# Fitting a nanobody to a Clp ATPase C-terminal domain

This site posed a problem of mixed chemistry. A binder had to cover small and nonpolar side chains along a helix while also satisfying the polar backbone and acidic residues of a neighbouring strand. The target was a Clp ATPase C-terminal domain-containing protein from a Gammaproteobacteria bacterium, and the sequence may represent just one domain.

Target: MPKKLGQIARLTQRLVDRDLDFQVTEKAIERLAALGFDPVYGARPLKRTIRSELESPLAQSILSGQFNSGDTIVSDFDGTGFTLECYIQPTAQVA

Starting nanobody: DVQLQASGGGSVQAGGSLRLSCVASQNISSNWEVGWYRQVPGSQRERVALIVLGKTIYAGSVEGRFTISRDNAKNSIYLQMNNLKPEDSAVYYCRALYIRQYWGQGTQVTVSS

All structures and effects on binding came from prediction, so they are plausible estimates and were never measured. Residues are numbered sequentially along each chain, without an antibody numbering scheme.

In the starting model, the binder's CDR2 loop lay against the helix, while CDR1 and CDR3 met the strands and adjoining loops. Each candidate was made from, and compared with, the best design so far, called the parent sequence.

## The strand edge and the helix face

The first candidate had histidine in place of Asn31 in CDR1 and tyrosine in place of Arg95 in CDR3. Predicted affinity fell. Asn31 had made a backbone hydrogen bond with the target's Gln23, and Arg95 a salt bridge with its Asp21, which tyrosine cannot form. The candidate could not be placed reliably, and either mutation could have been responsible.

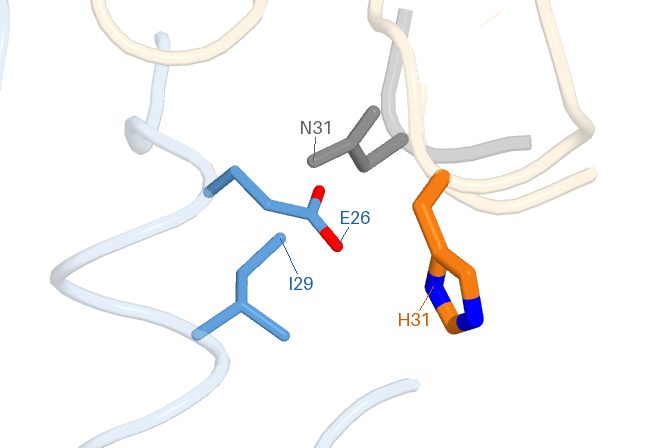
Histidine in place of Asn31 near the target's Glu26 and Ile29, with the old side chain gray, the new one orange and target residues blue. Throughout, dashed lines are the polar contacts of just the one model drawn; the text goes by what most predictions agree on, which may be fewer bonds.

With tyrosine in place of Lys55 in CDR2 and arginine in place of Gln101 in CDR3, predicted affinity rose sharply. Lys55 had rested against the target's Ala9, whereas tyrosine covered Pro2, Gly6 and Ala9 and hydrogen-bonded to the backbone of Pro2 and Lys3. Arg101 kept glutamine's contacts with the target's Gln89, adding a salt bridge to Asp21 and a hydrogen bond to the Gly70 backbone. A flat ring suits a surface of small residues, and a positive charge complements aspartate, but the two contributions were not separated. Both mutations entered the parent sequence.

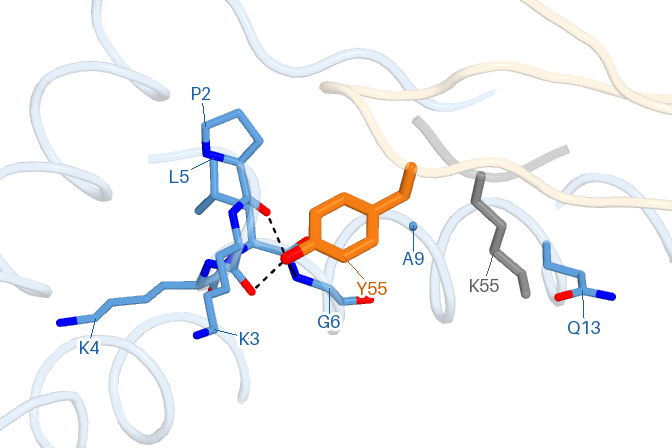
Tyrosine in place of Lys55 beside the target's Pro2, Lys3, Gly6 and Ala9.

## Side chains of CDR2 and CDR3

Tyrosine in place of Arg100 in CDR3 was predicted to be harmless, but offered no clear gain and was not kept. Arginine had lain against the target's Pro90, and the ring met both Pro90 and Gln89, suggesting that a positive charge was unnecessary here.

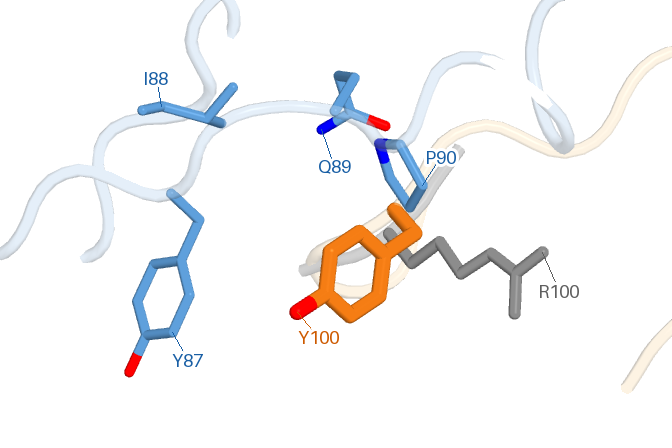
Tyrosine in place of Arg100 near the target's Gln89 and Pro90.

Proline in place of Tyr55 sent computed binding steeply down. No dependable arrangement of the complex emerged. Proline probably could not cover the start of the target's helix as the aromatic ring had, and it may also have distorted the loop.

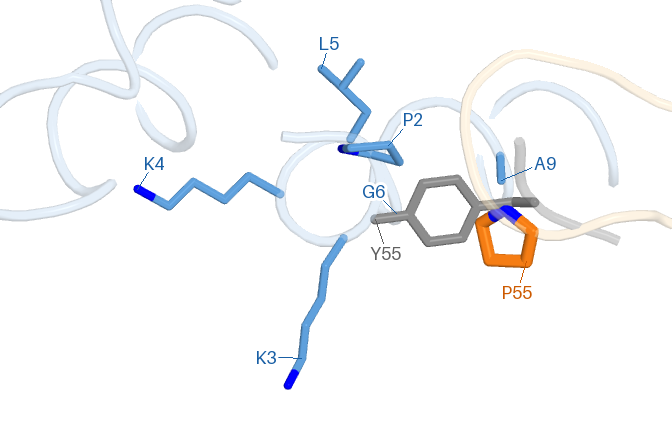
Proline in place of Tyr55 near the target's Pro2, Gly6 and Ala9.

The next candidate combined threonine in place of Val52 in CDR2 with leucine in place of Arg100, and predicted affinity decreased. Valine had nestled against the target's Thr12, which the more polar threonine only grazed. Leucine gave up the Pro90 contact and merely brushed Gln89, while the binder's Ile99 lost its backbone hydrogen bond to Gln89. The loosening at either site could have mattered.

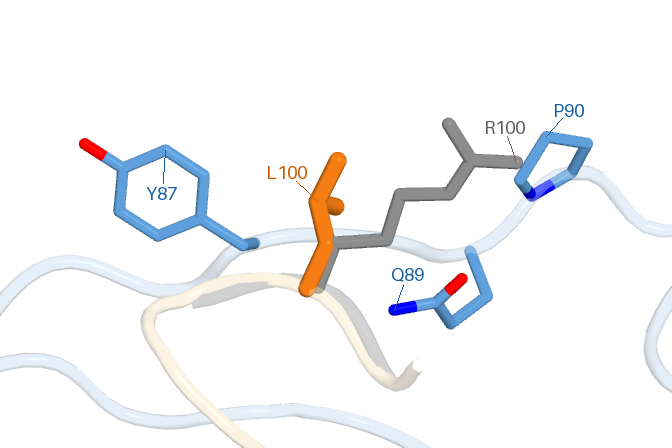
Leucine in place of Arg100 near the target's Tyr87, Gln89 and Pro90.

## Around the target's Gln23

Alanine in place of Asn31, together with arginine in place of Ile99 in CDR3, was predicted to be very harmful. In the parent sequence, Asn31 hydrogen-bonded to the target's Gln23 and Glu26. Ile99 lay against Val74 and Tyr87 and bonded through its backbone to Gln23 and Gln89. A charge seemed ill suited to that nonpolar patch, but the candidate's position was too uncertain to confirm this.

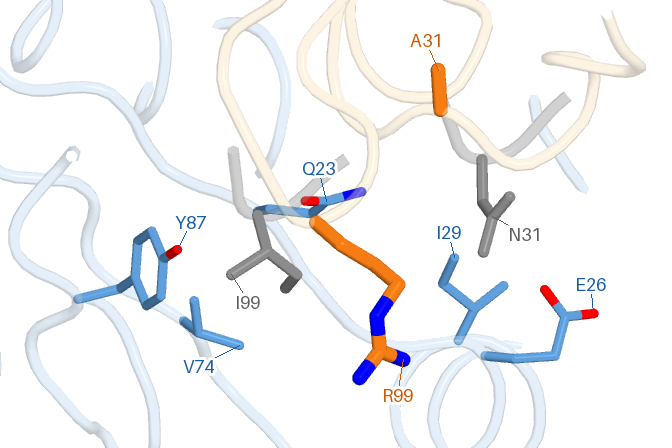
Arginine in place of Ile99 and alanine in place of Asn31, overlaid on the parent's pose near the target's Gln23, Glu26, Val74 and Tyr87.

When alanine in place of Asn31 was tested alone, predicted affinity again fell a long way. The model found no convincing fit. Alanine can still make backbone bonds, so the loss pointed to the asparagine side chain, perhaps through its bond to the target's Glu26 or its shaping of CDR1. This mutation was enough to explain the previous result, leaving the effect of Arg99 unknown.

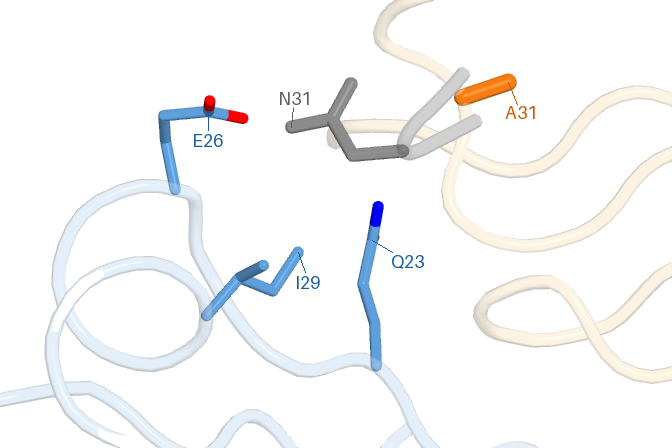
Alanine in place of Asn31, overlaid on the parent's pose near the target's Gln23, Glu26 and Ile29.

Computed binding went far down with tryptophan in place of Leu50 in CDR2 and glutamate in place of Ile99. Leu50 had only skimmed the target's Val16. Tryptophan may have been too bulky there, or glutamate too polar for the target's Val74 and Tyr87, but without a credible complex neither idea could be checked.

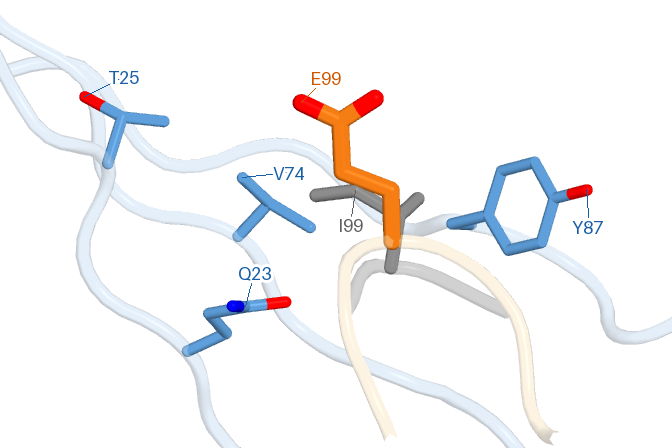
Glutamate in place of Ile99, overlaid on the parent's pose near the target's Gln23, Val74 and Tyr87.

## The CDR2 turn and its partners

Phenylalanine in place of Gly54 in CDR2, paired with asparagine in place of Tyr98 in CDR3, greatly decreased predicted affinity. Tyr98 had leaned on the target's Gln23, while Gly54 had no consistent partner, and the candidate's binding mode was unresolved. Glycine permits turns that other residues resist, so strain was one possible cause, and loss of the tyrosine ring another.

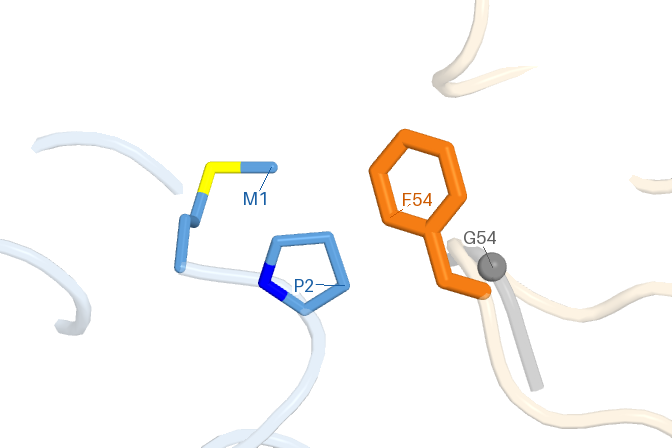
Phenylalanine in place of Gly54, overlaid on the parent's pose near the target's Met1 and Pro2.

A candidate with methionine in place of Leu53 in CDR2 and histidine in place of Gly54 had much lower predicted affinity. Leucine had fitted against the target's nonpolar Leu5 and Ile8, and the new contacts could not be established. The result was consistent with a need for glycine in the turn, although the more flexible methionine might equally have been the cause.

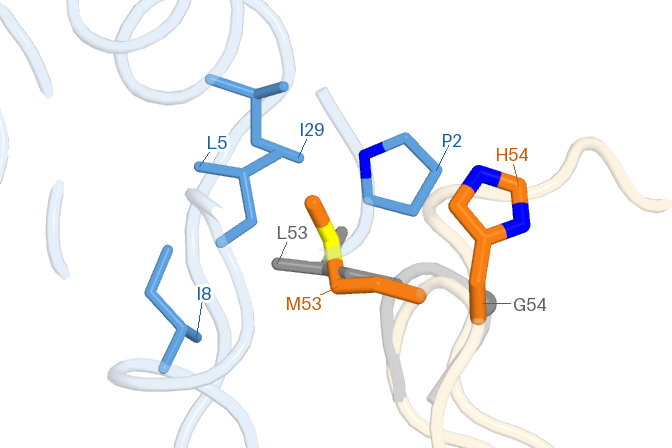
Methionine in place of Leu53 and histidine in place of Gly54 near the target's Pro2, Leu5, Ile8 and Ile29.

## CDR1 at the strand edge

Alanine in place of Trp32 in CDR1 increased predicted affinity. Tryptophan had made no lasting contact with the target, and alanine only just reached Gln23. The gains appeared elsewhere: the binder's Ser29 hydrogen-bonded to the target's Glu26, Asn31 settled against that same residue, and Val52 reached Ala9. Removing the bulky ring presumably let the loops sit closer. The mutation joined the parent sequence.

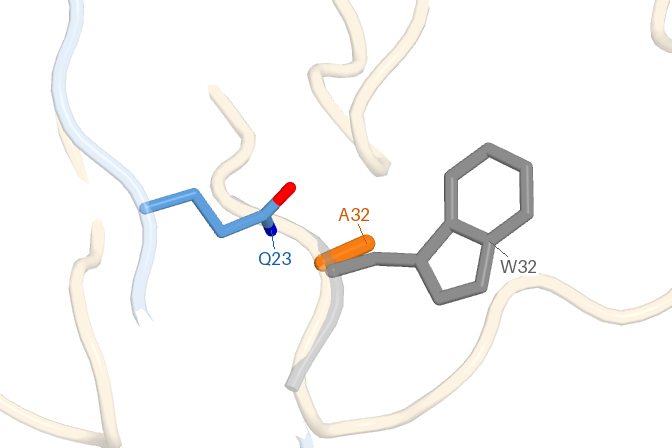
Alanine in place of Trp32 near the target's Gln23.

Predicted affinity fell with glutamine in place of Glu33 in CDR1. Glutamate had been in light contact with the target's Thr12, Phe22 and Gln23, and glutamine gained a hydrogen bond to the Phe22 backbone. However, the bonds from the binder's Ser29 to Glu26 and from Asn31 to Gln23 disappeared, so the new bond seemed to cost the loop its wider fit.

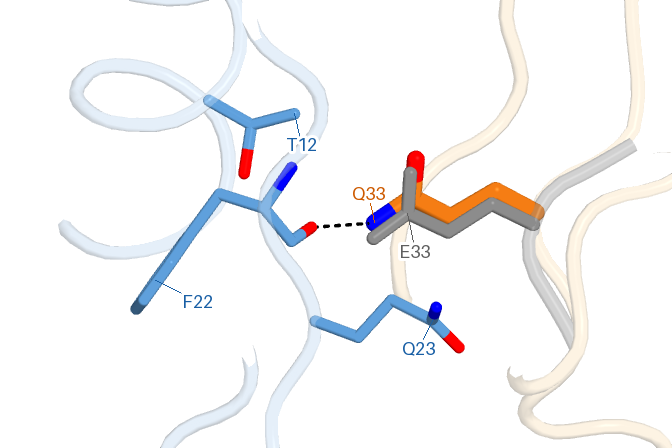
Glutamine in place of Glu33 beside the target's Thr12, Phe22 and Gln23.

## The flanks of the interface

Proline in place of Arg100 was predicted to be severely harmful. Where arginine had met the target's Pro90, no trustworthy geometry remained. Proline restricts the backbone and may have displaced the binder's Ile99 and Arg101, both of which bonded through their backbones to the target's Gln89.

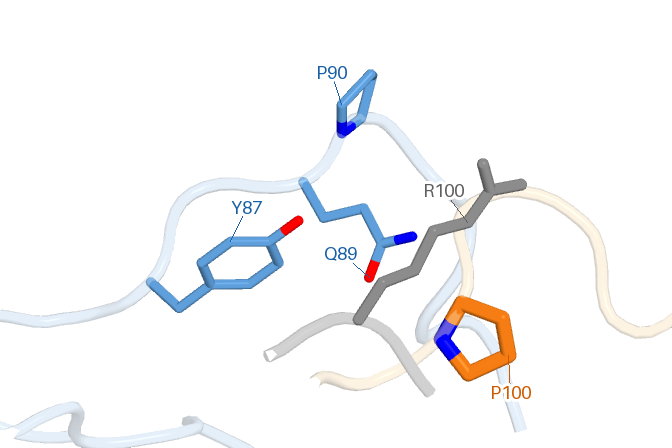
Proline in place of Arg100 near the target's Tyr87, Gln89 and Pro90.

Lysine in place of Asn31, combined with methionine in place of Leu53, made predicted affinity fall sharply. Asn31 had bonded to the target's Gln23 and Val24 and rested against Glu26, while Leu53 met Ile8 and Ile29. Although lysine might seem to complement Glu26, the candidate could not be positioned with confidence. Asparagine's compact shape may have mattered, but methionine's effect was again not isolated.

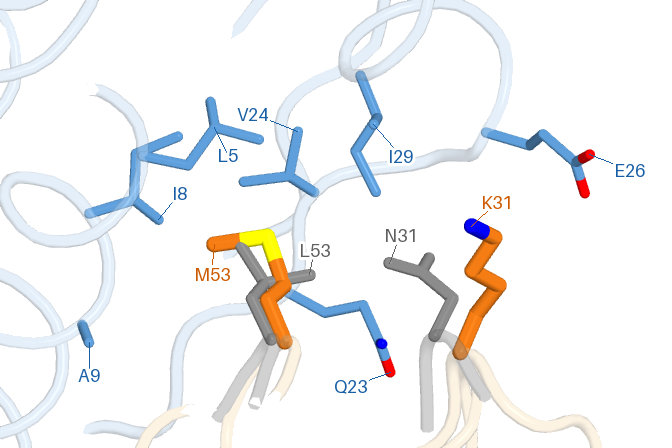
Methionine in place of Leu53 and lysine in place of Asn31 near the target's Ile8, Gln23, Val24, Glu26 and Ile29.

For valine in place of Arg100, computed binding went down a great deal. Contact with the target's Pro90 survived, so local packing did not explain the loss. Farther away, the binder's Asn31 and Tyr55 lost contacts, and its Glu33 approached the like-charged Asp21 of the target. A short, branched side chain may have shifted the whole binder.

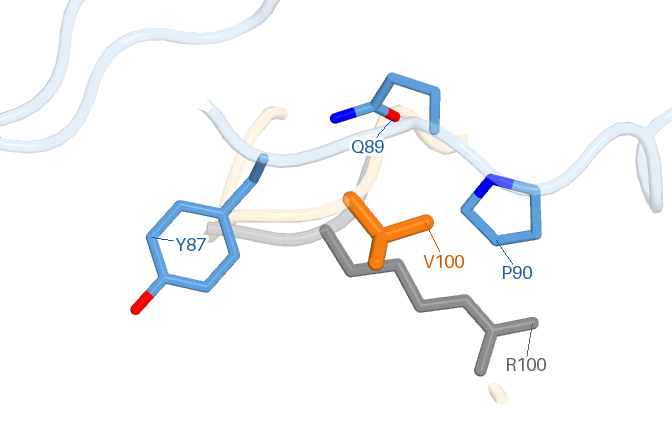
Valine in place of Arg100 near the target's Tyr87, Gln89 and Pro90.

Phenylalanine in place of Tyr55 left predicted affinity essentially unchanged, and tyrosine was retained. The ring still covered the target's Lys3, Leu5, Gly6 and Ala9, although the hydrogen bonds to the Pro2 and Lys3 backbone were gone, as was the binder's Ser29 bond to Glu26. The ring therefore appeared to matter more than its hydroxyl.

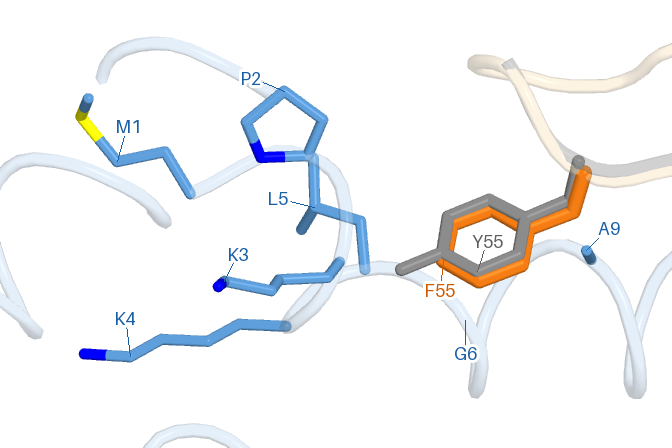
Phenylalanine in place of Tyr55 beside the target's Pro2, Lys3, Leu5, Gly6 and Ala9.

## What the target favored

The best design had alanine in place of Trp32, tyrosine in place of Lys55 and arginine in place of Gln101. Its predicted affinity was far above that of the starting nanobody, with moderate confidence in the modelled interface.

Final nanobody: DVQLQASGGGSVQAGGSLRLSCVASQNISSNAEVGWYRQVPGSQRERVALIVLGYTIYAGSVEGRFTISRDNAKNSIYLQMNNLKPEDSAVYYCRALYIRRYWGQGTQVTVSS

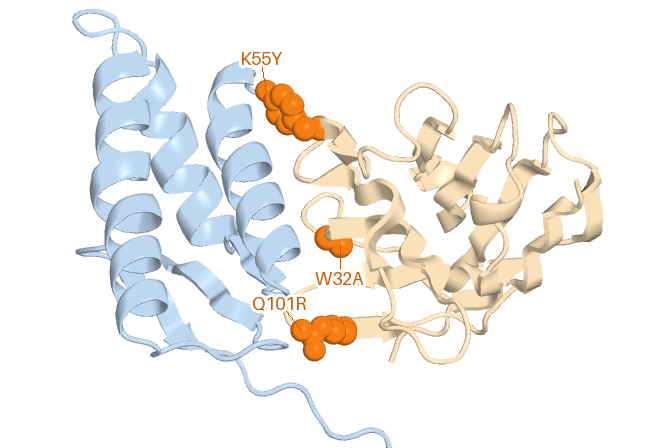
The final complex, with the target pale blue, the binder pale orange and the side chains that differ from the start as orange spheres.

Along the helix, the predictions favored an aromatic ring at binder position 55 over the target's Gly6 and Ala9, supported by nonpolar Val52, Leu53 and Ile57. At the strand edge, they favored Asn31 beside the target's Gln23 and Glu26, a small residue at position 32 and glutamate at 33. In CDR3, the best model set Arg95 and Arg101 against the target's Asp21 and Ile99 against Val74 and Tyr87, while position 100 accepted the long reach of arginine or tyrosine.

The predictions argued against proline at binder positions 55 and 100, valine at 100, alanine at 31 and glutamine at 33. They also suggested caution in replacing Leu53 or Gly54, or in putting a charge at 99, although those mutations were only tested in pairs.